Side-chain substitutions in a minibinder against a barstar domain protein

The target is a barstar (barnase inhibitor) domain-containing protein from Carnobacteriaceae.

Target sequence, possibly one domain of the protein: MKNKIYYVTSKQWEFVYNNMNKDNLMYFEIDGKEIQTVHAFIDAMIETFRLPDEHRYRFTEPERINGTNWPAFRDRMTDLLWFDDWTAPICFVIKNFSQFIVETKSDREHANDSEYIRDKEYIMWNFEEVILPFWEEEIEQIVVGGEKRVFNVYCVD

Starting minibinder sequence: MKEPSPREIFEILYQIQSHGMKSLDEKSNLYYRIAQALKNDGASDDELDEVFDFFLQIIAEAQ

Here is the predicted structure of the unmutated complex.
Amino acid sequence: MKNKIYYVTSKQWEFVYNNMNKDNLMYFEIDGKEIQTVHAFIDAMIETFRLPDEHRYRFTEPERINGTNWPAFRDRMTDLLWFDDWTAPICFVIKNFSQFIVETKSDREHANDSEYIRDKEYIMWNFEEVILPFWEEEIEQIVVGGEKRVFNVYCVD
Amino acid sequence: MKEPSPREIFEILYQIQSHGMKSLDEKSNLYYRIAQALKNDGASDDELDEVFDFFLQIIAEAQ
Repeated sequence: MKNKIYYVTSKQWEFVYNNMNKDNLMYFEIDGKEIQTVHAFIDAMIETFRLPDEHRYRFTEPERINGTNWPAFRDRMTDLLWFDDWTAPICFVIKNFSQFIVETKSDREHANDSEYIRDKEYIMWNFEEVILPFWEEEIEQIVVGGEKRVFNVYCVD
Repeated sequence: MKEPSPREIFEILYQIQSHGMKSLDEKSNLYYRIAQALKNDGASDDELDEVFDFFLQIIAEAQ
């Protein structure tokens, strides 16, 4: 089975949560209602996942529109060695997903750019195309002694 | 809003909880526990048949 982003209702997530064995999983949650910018997302991730060296996630130079160091973020999300448990399934929940980063200033400024990726979609792209596949397959090929890990994202409304 | 089917809910619960399971007995017991929870939550016989078929597909693909 593959690492995936799941889209579920709040009622269905309540059912899942009440029927899962919480003893052998790592649970992480952010509230989409409280997160309206990329920087707010990064700050929430730093707090929730206890990402080390928080100053590394922002550029000090204006090389990117929103100033986010995505390579550094992805590097930390494919590491996670600062946790004691390296094998437990990871359950990452985004509550109130429809209210999560609805429209940023960057989204408005690039509304007519067909190659622009909206900030919300770019966040989800990082999980779908980099973070989740790393834990599913690439870790065994790239990291000496690396073992596959379940890492799912649950977008809840 | 799109609502996932009982089969998709089974997938979520099974994937999380089957981690590290090696024996068919353990996997089958997990299947029965989740299927019973879905039944108690109101899943129809047809929906539970879809869950069972999906479980068989998972087991077949693991071999």

All structures and binding effects here are computed, and would need experiments to confirm them.

The first variant carries A37D, in the binder's second helix, where alanine rests against target Phe15. In the prediction, A37D appears detrimental to binding. No reliable pose emerges, so there are no new contacts to inspect, but a carboxylate may be poorly suited to a place beside an aromatic ring. The starting design remains the template, the best design so far and the basis of the next variant.

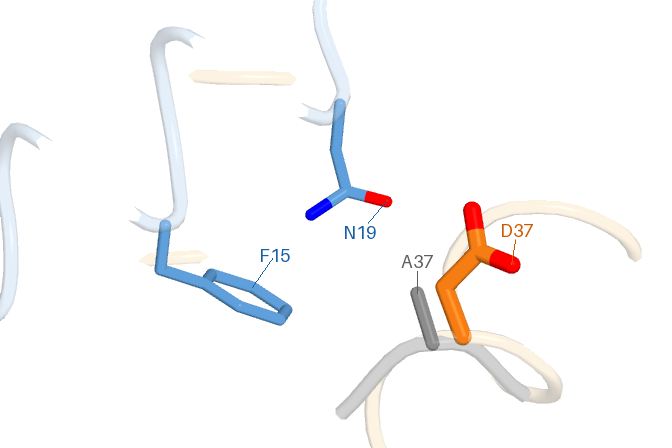
A37D near target Phe15 and Asn19, with the old side chain in gray, the new one in orange and target residues in blue. In every panel, a dashed line is a polar contact in that particular model; some don't hold up in repeat predictions, and the text doesn't count them.

I16Q replaces a first-helix isoleucine that touches target Leu25. Compared with the template, it is predicted to bind better, and it is carried forward. Glutamine reaches target Met20, Asn21, Leu25 and Pro89 and hydrogen-bonds to the backbone of Asn21 and Asn24, while binder Glu11 loses target Tyr6 and binder Ile12 loses target Val16. Glutamine may fit this partly polar patch more comfortably, though that need not depend on its hydrogen bonds.

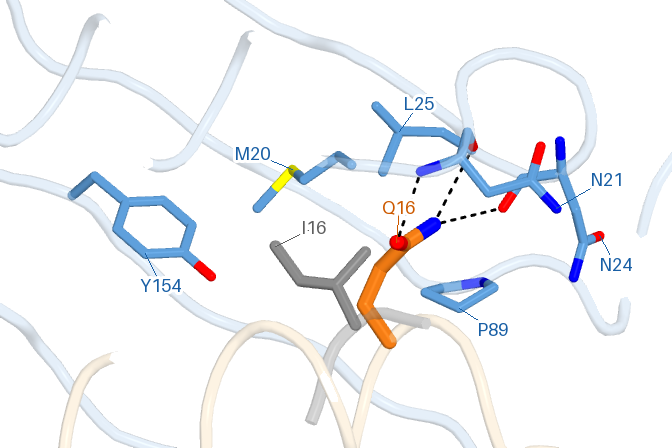
I16Q among target Met20, Asn21, Asn24, Leu25 and Pro89.

Glu3, in the binder's opening loop, lies against target Gln12. Swap in E3M and the design ends up a weaker predicted binder. Methionine touches target Thr9 instead, and these polar neighbors probably offer a hydrophobic side chain little reward.

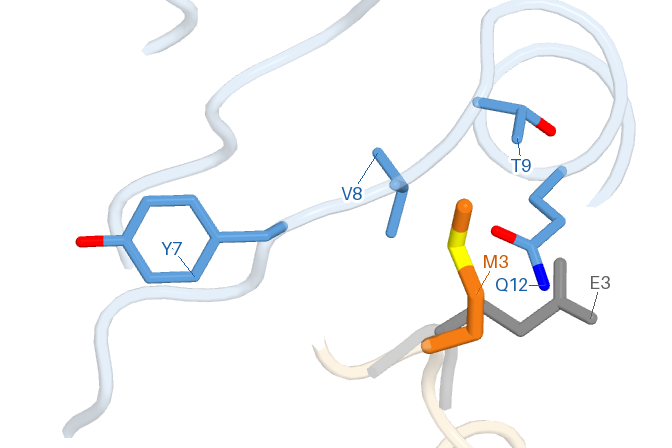
E3M near target Thr9 and Gln12.

I9V shortens a first-helix residue that contacts target Phe15 and Val16. The substitution appears detrimental to modelled binding. Valine keeps both partners and adds target Gln12, but binder Pro4 loses its backbone hydrogen bond to that glutamine. The smaller side chain may fill the space less well.

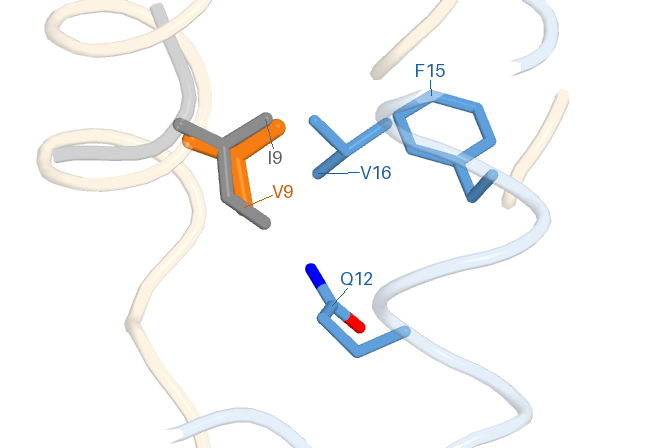
I9V beside target Gln12, Phe15 and Val16.

L13V alters the next turn of the helix, where leucine meets target Val16, Asn19 and Met20. Relative to the template, predicted binding is far worse. The variant cannot be placed on the target with confidence. Plausibly, the short, beta-branched valine cannot span the surface that leucine covers.

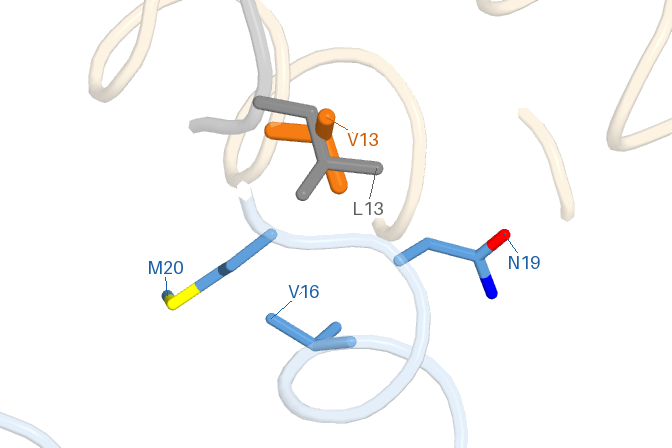
L13V facing target Val16, Asn19 and Met20.

Binder Ile9, on target Phe15 and Val16, next receives an aromatic ring. With I9F swapped in, the binder is expected to be weaker. Phenylalanine touches both residues and target Gln12, and binder Pro4 again loses its hydrogen bond there. Since smaller and larger replacements both fall short, the site seems sensitive to shape.

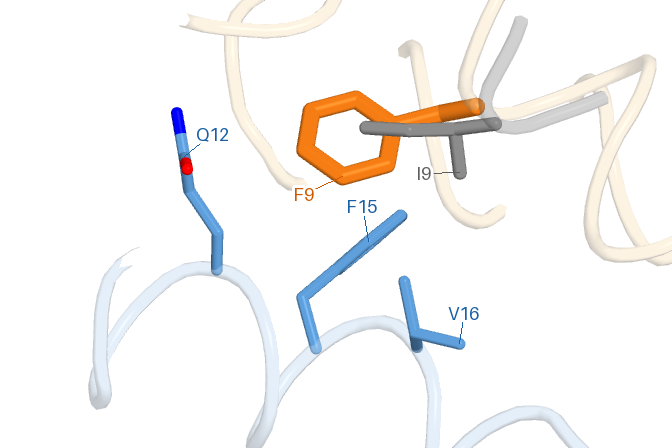
I9F beside target Gln12, Phe15 and Val16.

Q17E puts a charge on a first-helix residue that hydrogen-bonds to the backbone of target Asn19 and touches Asn21. It appears strongly detrimental to computed binding. Glutamate bonds to the backbone of target Asn21 instead, and binder Gln16 loses its bonds to that loop. A likely reason is that a carboxylate cannot donate hydrogen bonds to backbone carbonyls and is costly to strip of water.

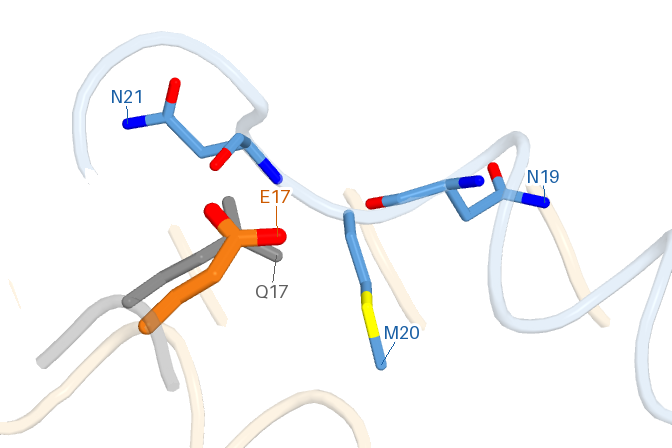
Q17E alongside target Asn19, Met20 and Asn21.

P4L changes a loop proline that contacts target Val8 and Gln12 and bonds to the latter through its backbone. Against the template, the prediction is far better, and Leu4 joins Gln16 in the new template. Leucine keeps the hydrogen bond and the Val8 contact and also reaches target Tyr6. It may cover this strand better, or removing proline may let the loop settle more favorably.

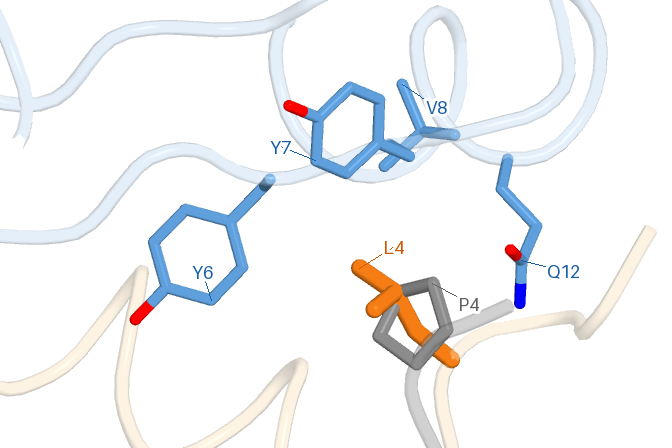
P4L near target Tyr6, Val8 and Gln12.

Binder Gln16 touches target Met20, Asn21, Leu25 and Pro89 and bonds to that loop's backbone at Asn21 and Asn24. Swap in Q16V and the design is predicted to bind much like the template, which keeps glutamine. Valine touches only target Pro89, while binder Gln17 and His19 gain hydrogen bonds to the target backbone. These neighbors may compensate, making glutamine's own bonds dispensable.

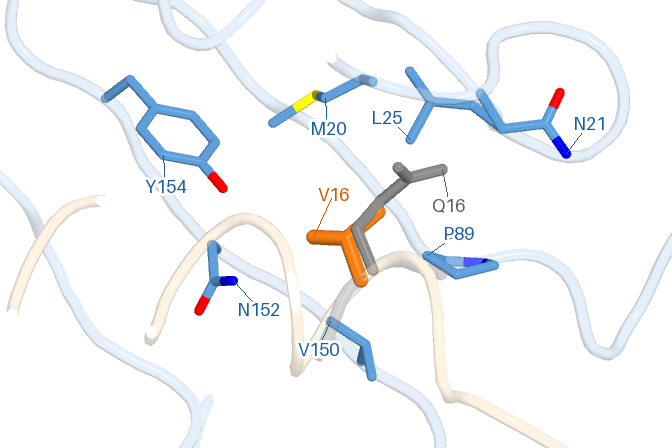
Q16V near target Met20, Asn21, Leu25 and Pro89.

The next variant combines E3D, E11F and A37K. In the template, Glu3 touches target Gln12, Glu11 touches target Met1 and forms a salt bridge with target Lys4, and Ala37 meets target Phe15. Together the substitutions appear detrimental to predicted binding. Asp3 adds a hydrogen bond to target Thr9, Lys37 bonds to target Asn19, and Phe11 keeps target Met1 but has no salt bridge. The lost charge pair is a plausible cause, though it is not tested alone.

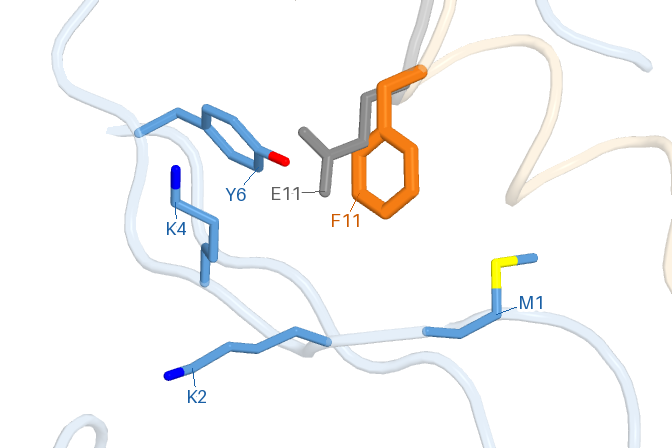
E11F near target Met1, Lys4 and Tyr6.

A37K by itself replaces the alanine that sits on target Phe15. Its computed binding is about equivalent to the template's, and it is not kept. Lysine trades Phe15 for a hydrogen bond to target Asn19, apparently an even exchange. This points toward E3D, E11F or both as the source of the preceding loss.

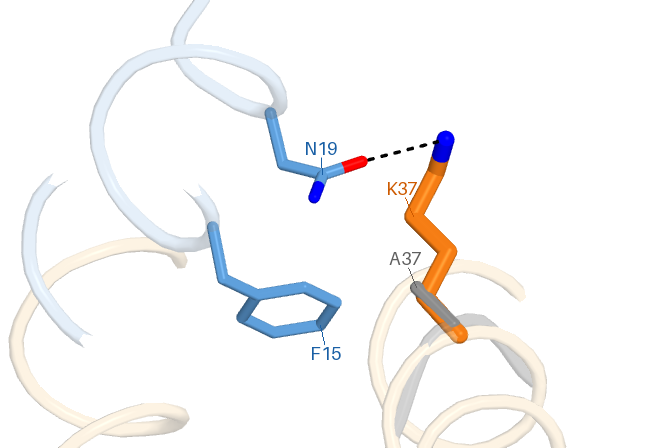
A37K beside target Phe15 and Asn19.

Gln15, in the binder's first helix, contacts target Met1 and Val150 and hydrogen-bonds to target Asn152 and the backbone of Lys2. Put in Q15T and the binder ends up much weaker in the prediction. Threonine retains Met1 and Val150 but makes neither bond, probably because it is too short to reach.

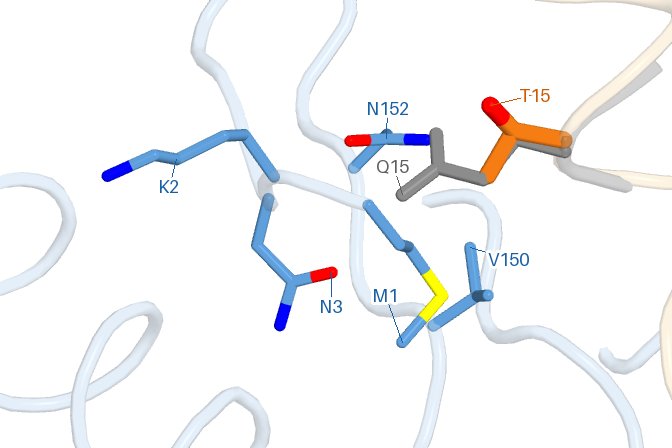
Q15T among target Met1, Lys2, Val150 and Asn152.

Q17R, A37S and L38A come together. Binder Gln17 bonds to the backbone of target Asn19 and touches Met20 and Asn21, while binder Ala37 and Leu38 both meet target Phe15. The combination appears highly detrimental to modelled binding. Arg17 keeps only the hydrogen bond, Ser37 just grazes target Phe15 and Asn19, and Ala38 makes no consistent contact. Thinner packing may explain the drop, but no single substitution can be blamed.

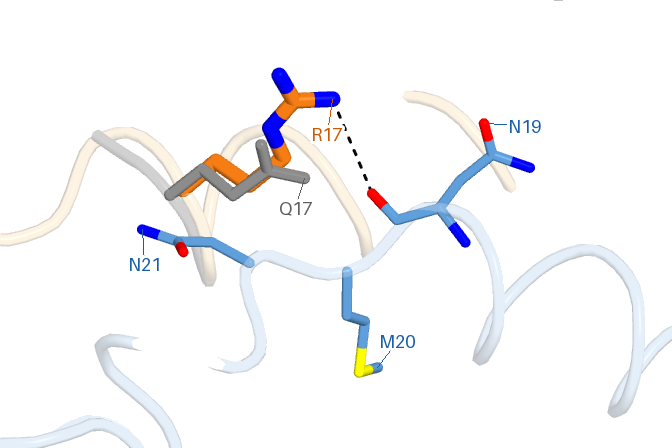
Q17R alongside target Asn19, Met20 and Asn21.

Q15N shortens the amide side chain that meets target Met1, Lys2, Val150 and Asn152. Predicted binding is about level with the template, which stays unchanged. Asparagine gives up Met1 and Val150, but preserves the bonds to Asn152 and the Lys2 backbone and adds one to target Tyr6. The contrast with threonine suggests that hydrogen bonding matters more than packing here.

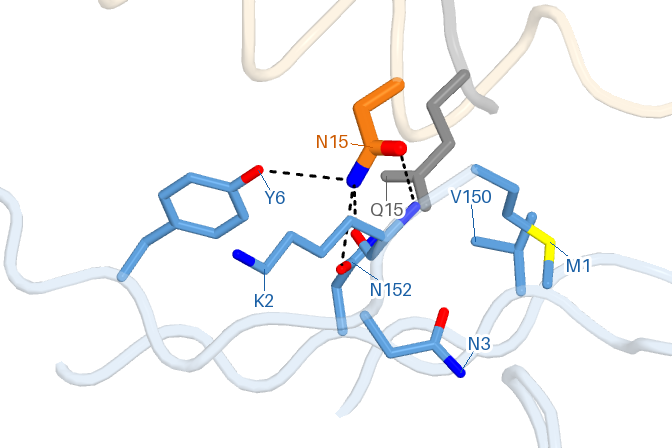
Q15N among target Lys2, Tyr6 and Asn152.

A37P, L38I and I58L change two binder residues on target Phe15 and a third-helix isoleucine that only brushes target Met1. Swap in all three and the design is expected to bind about like the template, so none is retained. Pro37 contacts target Phe15 and Asn19, Ile38 scarcely reaches Phe15, and Leu58 settles against target Met1. Small gains and losses may cancel.

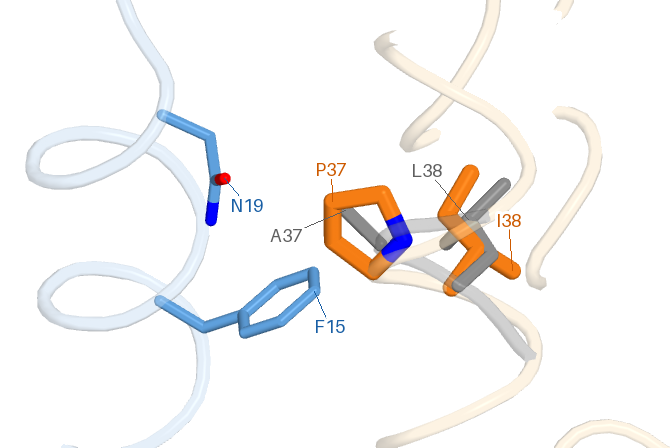
A37P and L38I near target Phe15 and Asn19.

Q15H puts a ring in place of the glutamine bonded to target Asn152 and the Lys2 backbone. It appears inconsequential for predicted binding, and glutamine stays. Histidine keeps both bonds, supporting their importance, and lies against target Met1, Lys2, Asn3 and Val150. As in the previous two variants, binder Leu4 loses target Tyr6 without evident cost, so that contact probably does not explain leucine's advantage.

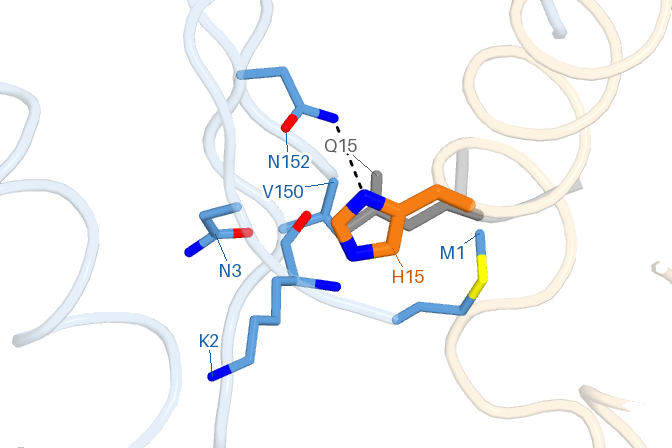
Q15H among target Met1, Lys2, Asn3, Val150 and Asn152.

Another variant joins M1P, Q17N and H19N. The binder's Met1 touches target Asp157, its Gln17 engages target Asn19, Met20 and Asn21, and its His19 skims target Thr87. Against the template, computed binding is better, and all three are carried forward. Pro1 stays on Asp157, binder Asn17 touches Met20 and bonds to the backbone of target Asn19 and Asn21, and binder Asn19 bonds to the Thr87 backbone and meets target Pro89. Binder Gln16 exchanges its loop hydrogen bonds for one to target Tyr154. Short amides may suit these backbone groups, although the individual contributions are unresolved.

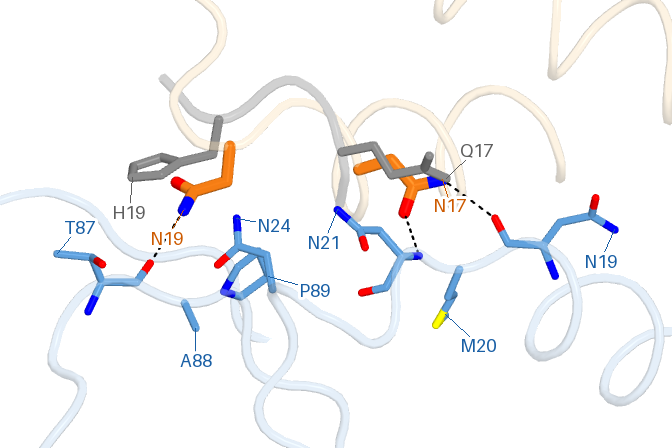
Q17N and H19N near target Asn19, Met20, Asn21, Thr87 and Pro89.

Leu38, in the binder's second helix, leans on target Phe15. Swap in L38P and the result is a far weaker predicted binder. Proline has no lasting contact with the target, and binder Ile9 and Leu13 both lose target Val16. Proline at this position may distort the helix and disturb the neighboring hydrophobic surface.

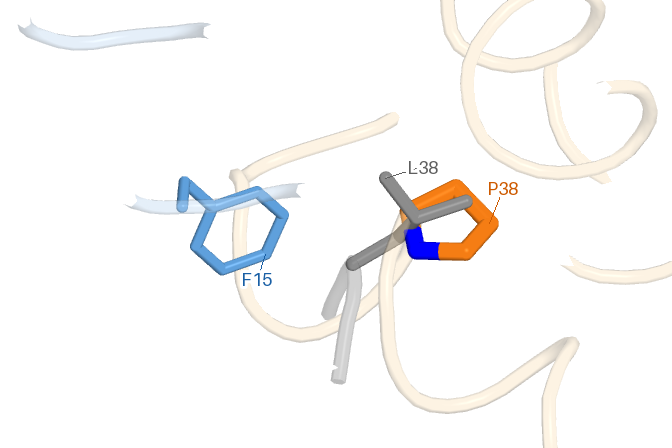
L38P near target Phe15.

The best design overall carries M1P, P4L, I16Q, Q17N and H19N. It is predicted to bind far better than the starting design, and its interface is modelled with confidence.

Final sequence: PKELSPREIFEILYQQNSNGMKSLDEKSNLYYRIAQALKNDGASDDELDEVFDFFLQIIAEAQ

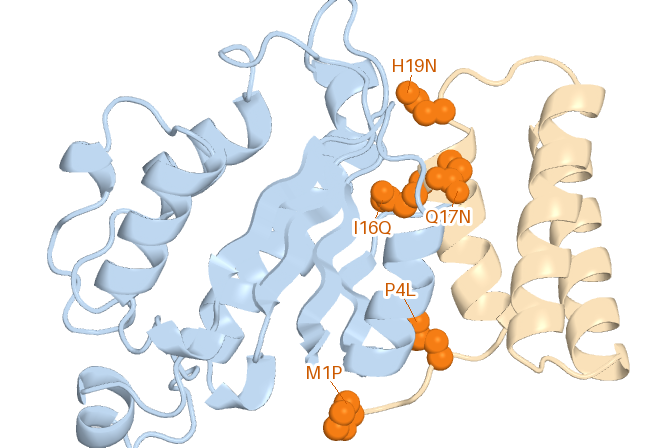
The final complex, with the target in pale blue, the binder in pale orange and side chains that differ from the start as orange spheres.

The predictions favor a closely fitted hydrophobic surface over target Phe15, Val16 and Met20, supplied by binder Ile9, Leu13 and Leu38. Binder Ile12 also contacts target Tyr6 and Tyr154, but is never varied. Leucine at binder position 4, beside target Val8, gives the largest predicted gain.

Around this surface, the predictions favor neutral hydrogen-bonding side chains. Binder position 15 accepts glutamine, asparagine or histidine, each reaching target Asn152 and the Lys2 backbone. Asparagines at binder positions 17 and 19 bond to target backbone and are favored as a set with Pro1. Position 16 accepts glutamine or valine, and position 37 accepts alanine or lysine. The glutamates at 3 and 11 are best kept, though the evidence for the salt bridge to target Lys4 is indirect.

In the binder, the predictions argue most strongly against valine at 13, threonine at 15, glutamate at 17, proline at 38, and the combination of Q17R, A37S and L38A. They also disfavor valine or phenylalanine at 9, methionine at 3 and aspartate at 37.